# Tuning a minibinder against a bacterial DUF433 domain-containing protein

Target sequence: MREQFLNRISVDRNICHGKPHIRGTRITVQQVLDLLADEASQEEIIGEDFPDLVPEDIRACIAFANQYTKSQGIA

Starting minibinder, 89 residues: SAEDELVDMLLEAMERNWPSPRAVVDWIVDRRDSGKFSEIINDPRLVSRVKEKLIEKLEEIRGEELDEDEKRDLDFLVRMVVRKMRRRQ

The predicted pose of the binder on its target:
């Protein structure tokens, strides 16, 4: 399930200065995570901040971060 | 003006905490006077003017224009500050 969301995340040095972002947008994974950490609900993120997103985009940001921490946590 | 004061606080918070938007937000919210910015944060037109002034000051400091991704980052920062201040009202 988590792997199927990772195709929604892109890295391109010409977009968002190379930061991971939601494919087809200039919305970074970090921006979504910052909103979630600041207690924004999925409904608030889509309804107030980033109306072009769908719930799968938000889950993809979480899956990307979770995969990243597993890679870093092995050391 | 209250708008100019908020812009100055954003610039100071950025000097200390950039490029972490969350650290900037946390720093500025901990230091604001109660209620001073309530009219600004509840009026989208005044919020937009704060963002425009912040961009102008940063371009003046750098001596060159910000690119569109940098402007989006500042827009996001201002929106997070406003969101956090509204929650503390």

The site on this DUF433 protein combined a loop region carrying C16, H17, K19 and R26 with a helical face carrying Q31, D34, L35 and D38. Nearby lay the target's F50 and the acidic E39, E44 and D49. The binder ran its helix 5 across this surface, with helix 2 alongside. All structures and effects described here were computed, with each model judged at its interface, and none was measured.

## The D34 edge and the H17 loop

Round 1 made P21V in binder helix 2, where the proline only grazed the target's D34. The substitution was expected to enhance affinity, and it became the running best. Valine hardly reached D34 either, but elsewhere the binder's D73 gained a hydrogen bond to Q31, and its R83 and R87 gained salt bridges to E48 and D38. Removing proline may have let the binder settle differently.

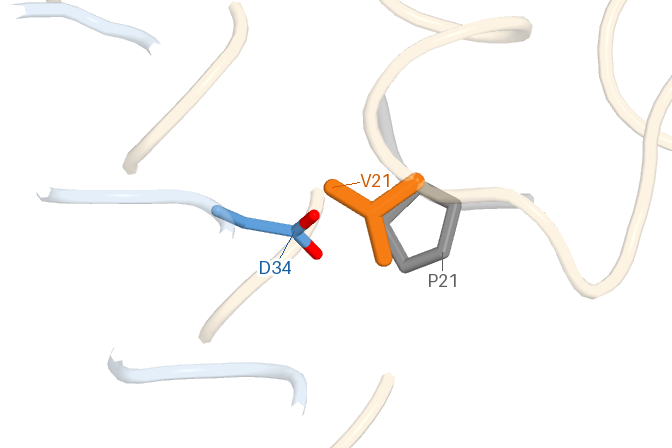
P21V beside the target's D34, with the old side chain gray, the new one orange and target residues blue. Here and below, any dashes link polar atoms that lie close in one sampled model; the text goes by what most predictions agree on, which may be fewer bonds.

Round 2 tried D67K in the loop before helix 5, where the aspartate hydrogen-bonded to the target's H17. Predicted affinity fell sharply. The variant had no reliable docked model, so its contacts could not be read. Lysine cannot accept a hydrogen bond as aspartate does, and its charge may have been unwelcome near the target's K19 and R26.

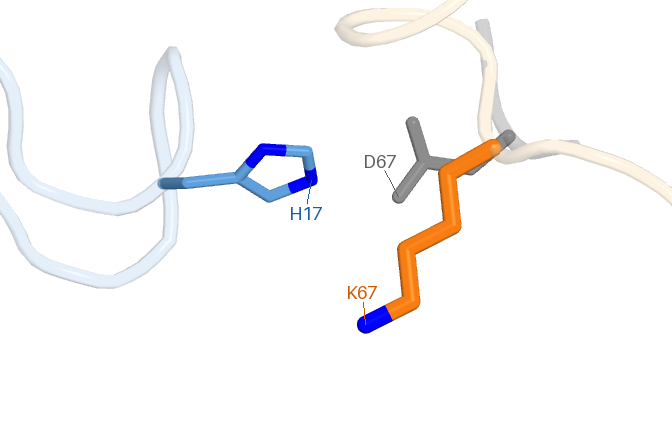
D67K laid onto the earlier design's pose, with the target's H17.

In round 3, D67H replaced the same partner of H17. This was expected to reduce affinity greatly, and the binder's placement was again uncertain. Histidine can form hydrogen bonds, so the two results suggested a more specific need for aspartate's short reach or negative charge.

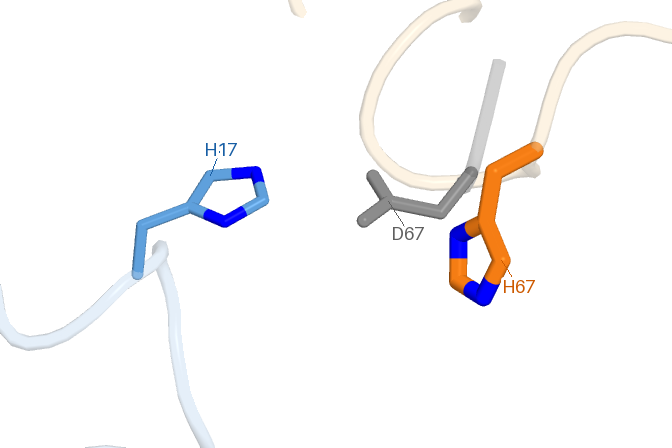
D67H shown with the target's H17.

## Helix 5 across the helical face

Round 4 introduced M80K, at a methionine that lay against the target's D34, L35 and D38. A large reduction in affinity was expected, and no dependable complex emerged. Despite the neighboring aspartates, this spot probably needed nonpolar packing, and partly burying a charge beside L35 would be costly.

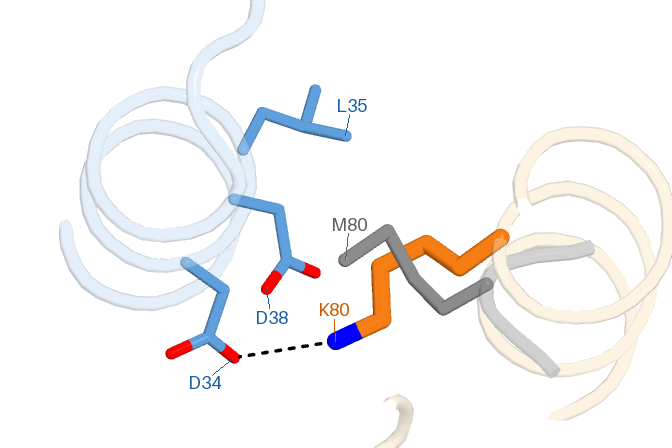
M80K with the target's D34, L35 and D38.

F76Y, in round 5, added a hydroxyl to the binder ring nestled among the target's Q31, D34, L35 and F50. The model put affinity far below the running best and could not place the binder with confidence. The pocket may have lacked either room or a hydrogen-bonding partner for the hydroxyl.

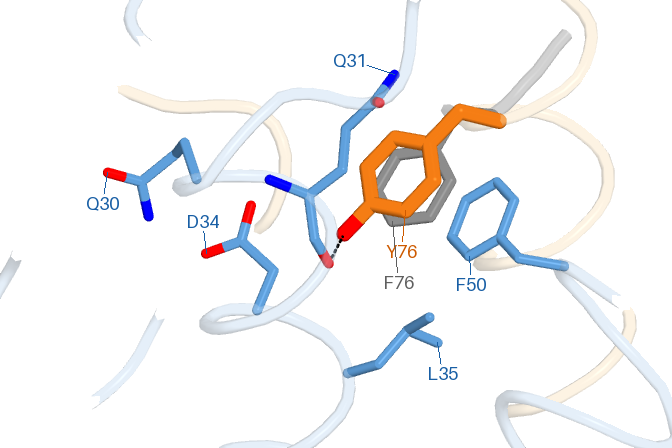
F76Y among the target's Q30, Q31, D34, L35 and F50.

Round 6 applied M80I to the methionine resting on D34, L35 and D38. It was expected to reduce affinity. Isoleucine touched the same residues, while the binder's R87 traded its salt bridge with D38 for one with E44. Being nonpolar was apparently not enough, and methionine's flexible, unbranched chain may have fitted better.

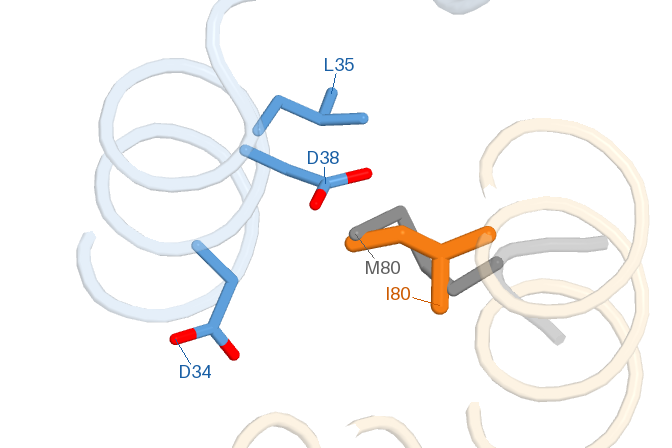
M80I against the target's D34, L35 and D38.

Round 7 reversed a charge with K84E, at a binder lysine that formed a salt bridge to the target's D38. Predicted affinity declined. The glutamate sat close to D38, making repulsion the likely cause. The binder's R22 picked up a bridge to D38, but its R83 lost the one to E48.

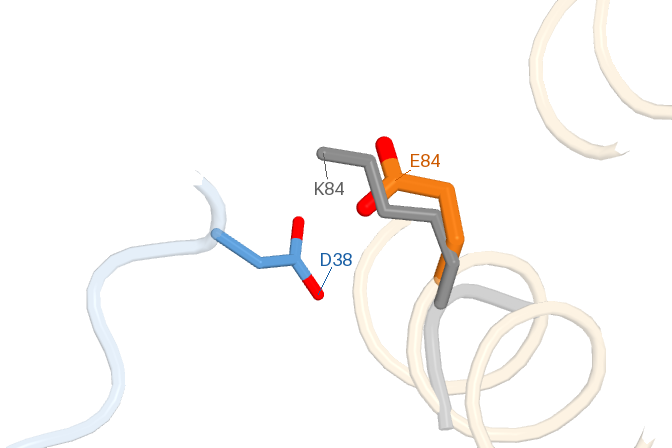
K84E next to the target's D38.

F76L followed in round 8, exchanging the ring that contacted Q31, D34, L35 and F50 for a smaller aliphatic group. Affinity was expected to drop steeply. There was no trustworthy pose to inspect, but leucine plausibly left the pocket underfilled.

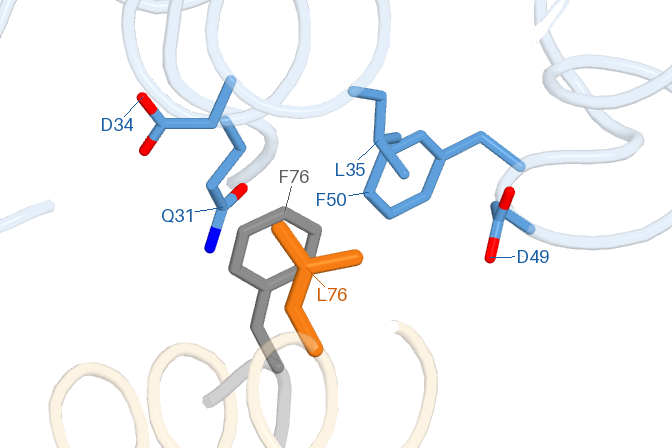
F76L with the target's Q31, D34, L35, D49 and F50.

Round 9 tested K84R on the lysine paired with D38. This substitution was expected to enhance affinity, and the running best became P21V+K84R. Arginine kept the salt bridge and added no new partner. Its broad guanidinium group may simply have met the carboxylate with better geometry.

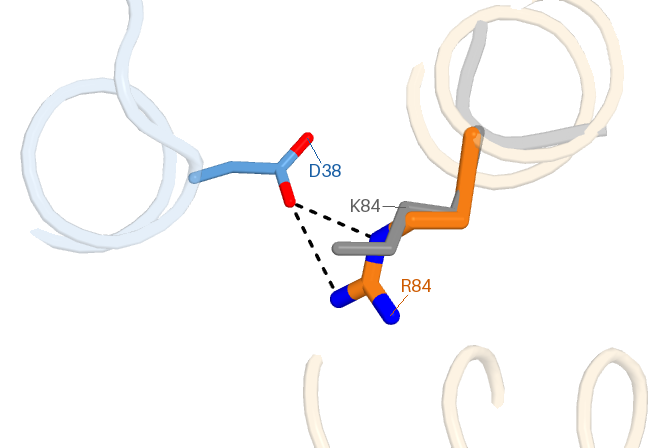
K84R next to the target's D38.

## Helix 2 and the central pocket

In round 10, V21F put a large ring where the binder's valine just brushed the target's D34. The expected effect was reduced affinity. Phenylalanine did pack against D34, so more contact was not automatically helpful. An aromatic ring may have been a poor neighbor for that carboxylate.

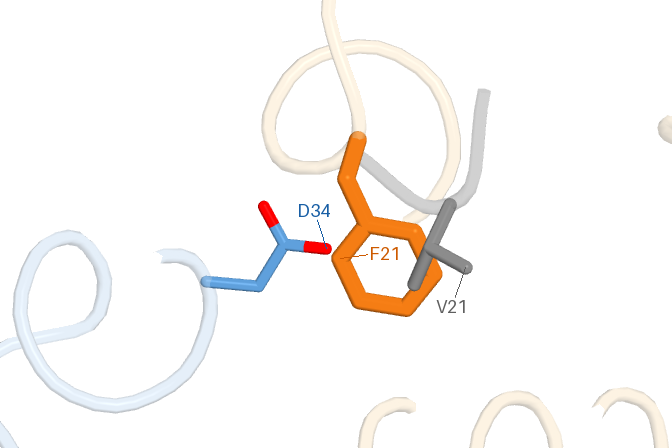
V21F beside the target's D34.

Round 11 used V21I, lengthening the same lightly touching valine by one carbon. It too was expected to reduce affinity. Isoleucine still only skimmed D34. The binder's R87 gained a salt bridge to E39, while its D73 lost the hydrogen bond to Q31. The position seemed to favor a compact side chain, though the contacts did not clearly show why.

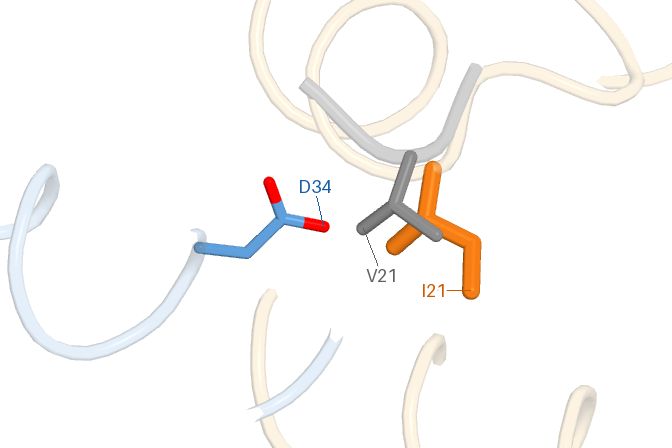
V21I beside the target's D34.

Round 12 brought F76M to the phenylalanine seated against Q31, D34, L35 and F50. Computed affinity was much lower, and the docking was unreliable. Together with tyrosine and leucine, methionine suggested that this pocket needed a flat, wholly nonpolar ring.

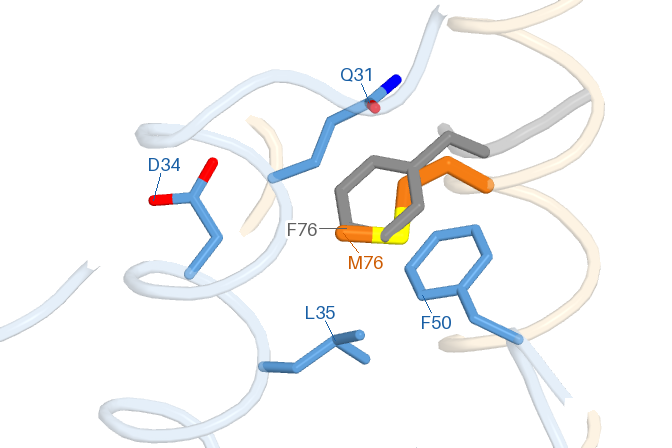
F76M among the target's Q31, D34, L35 and F50.

R22L, in round 13, changed a helix 2 arginine that made only glancing contact with the target's D34 and A37. Enhanced affinity was expected, making P21V+R22L+K84R the running best. Leucine packed against D34 and D38, although the binder's D73 lost its hydrogen bond to Q31. The arginine had held no salt bridge in the preceding best, so trading its charge for closer packing probably cost little.

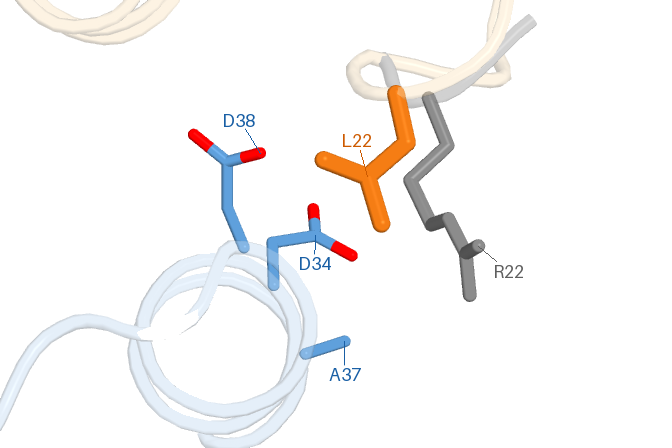
R22L with the target's D34, A37 and D38.

## The rim of the interface and the scaffold behind it

Round 14 made R87K near the end of binder helix 5. The arginine formed a salt bridge with the target's D38 and a hydrogen bond to its backbone. Affinity was expected to stay about the same, so arginine was retained. Lysine kept the backbone bond but not the bridge, and the binder's R83 now packed on D38. That bridge therefore looked dispensable.

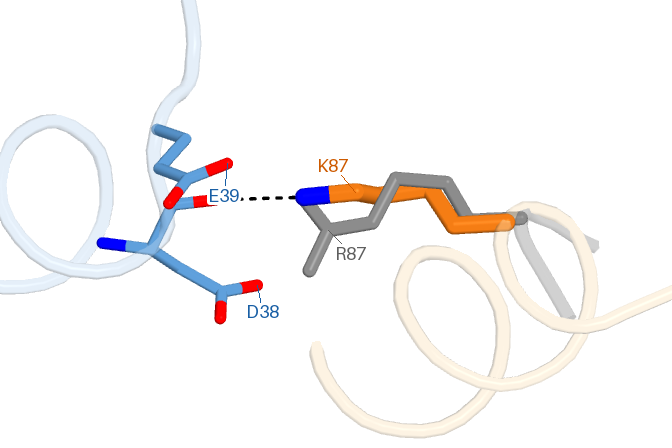
R87K with the target's D38 and E39.

Round 15 shortened a helix 5 side chain with E70S, where the glutamate leaned on the target's H17. The prediction showed no real change in affinity, and the substitution was not carried forward. Serine made only faint contact with H17, suggesting that this packing contributed little.

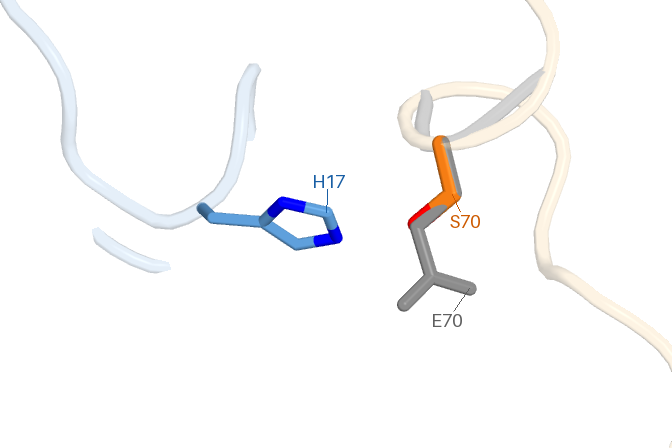
E70S near the target's H17.

In round 16, I41T altered a residue in binder helix 3 with no persistent target contact. It was expected to reduce affinity. Threonine did not engage the target either, but the binder's L22 shifted its packing from D34 to A37. A smaller, polar residue may have disturbed the scaffold, though the contacts left the cause open.

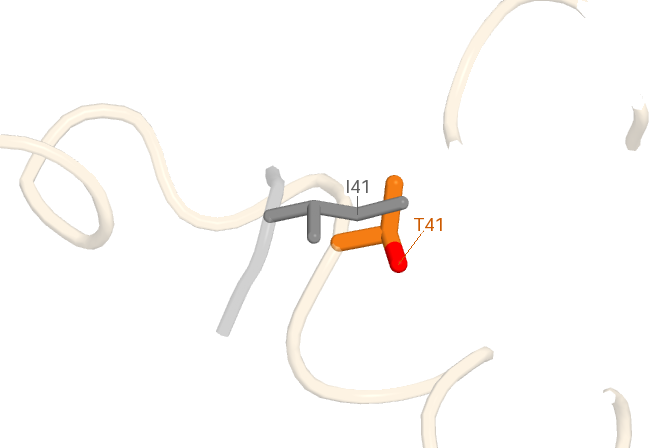
I41T, with no target residue close enough to draw.

R16K, in round 17, swapped one basic residue for another in binder helix 1, where the arginine had no lasting contact with the target. Expected affinity was essentially unchanged, and the running best stood. Lysine also stayed clear of the target, consistent with a conservative change outside the interface.

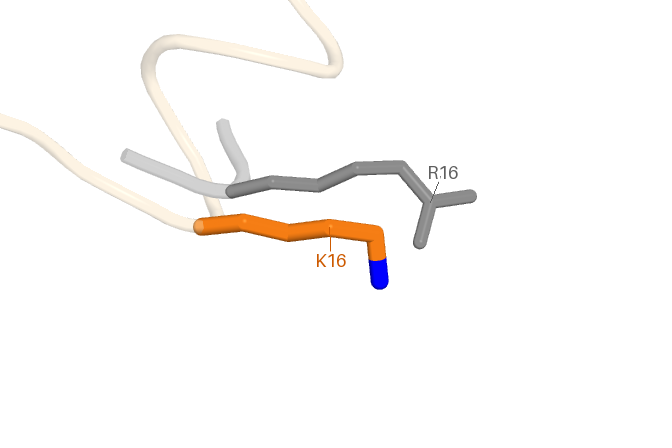
R16K, with no target residue within drawing range.

Round 18 tried R87Y on the arginine that held both the side chain and backbone of D38. This was expected to reduce affinity substantially. Tyrosine lost both interactions and merely brushed the target's E44 and E48, while the binder's L22 moved from D34 to A37. Since lysine had been tolerated, the position probably needed a flexible, positive side chain able to reach the D38 backbone.

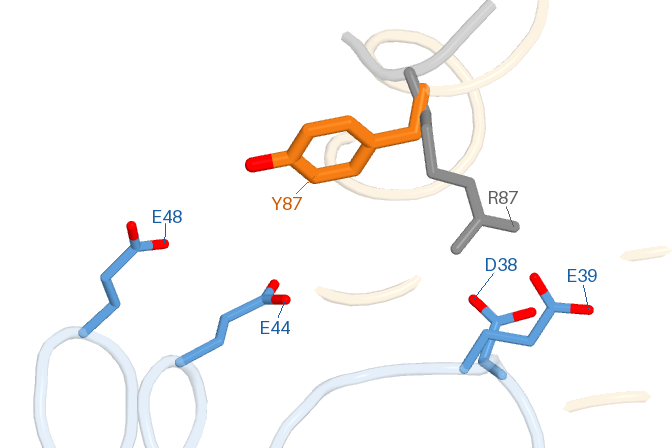
R87Y with the target's D38, E39, E44 and E48.

## What the target wants from a binder

The overall best was P21V+R22L+K84R, with a confidently modelled interface and a predicted affinity far above that of the starting design.

Final sequence: SAEDELVDMLLEAMERNWPSVLAVVDWIVDRRDSGKFSEIINDPRLVSRVKEKLIEKLEEIRGEELDEDEKRDLDFLVRMVVRRMRRRQ

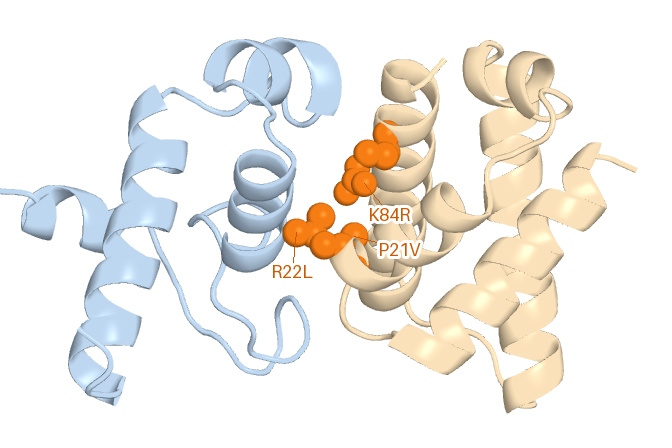
The final complex, with the target pale blue, the binder pale orange and the side chains that differ from the start as orange spheres.

The predictions favored a nonpolar center on helix 5, with binder F76 against the target's L35 and F50, and M80 beside it. Neither tolerated the replacements tried, even hydrophobic ones. On helix 2 they favored compact valine at 21 and leucine at 22, the latter packing on the target's D34 and D38.

Around that center, the models favored complementary charges. At the target's H17 loop, the binder needed D67, while E70 was forgiving. Toward D38, arginine did best at 84, and either arginine or lysine served at 87. Binder D69, D73, R79 and R83 formed salt bridges with the target's R26, K19, D49 and E44, respectively, but their importance was not tested.

The predictions argued against replacing D67 or F76, putting charge or branching at 80, an acid at 84, tyrosine at 87 or anything larger than valine at 21. They also favored keeping I41, even though it had no steady contact with the target.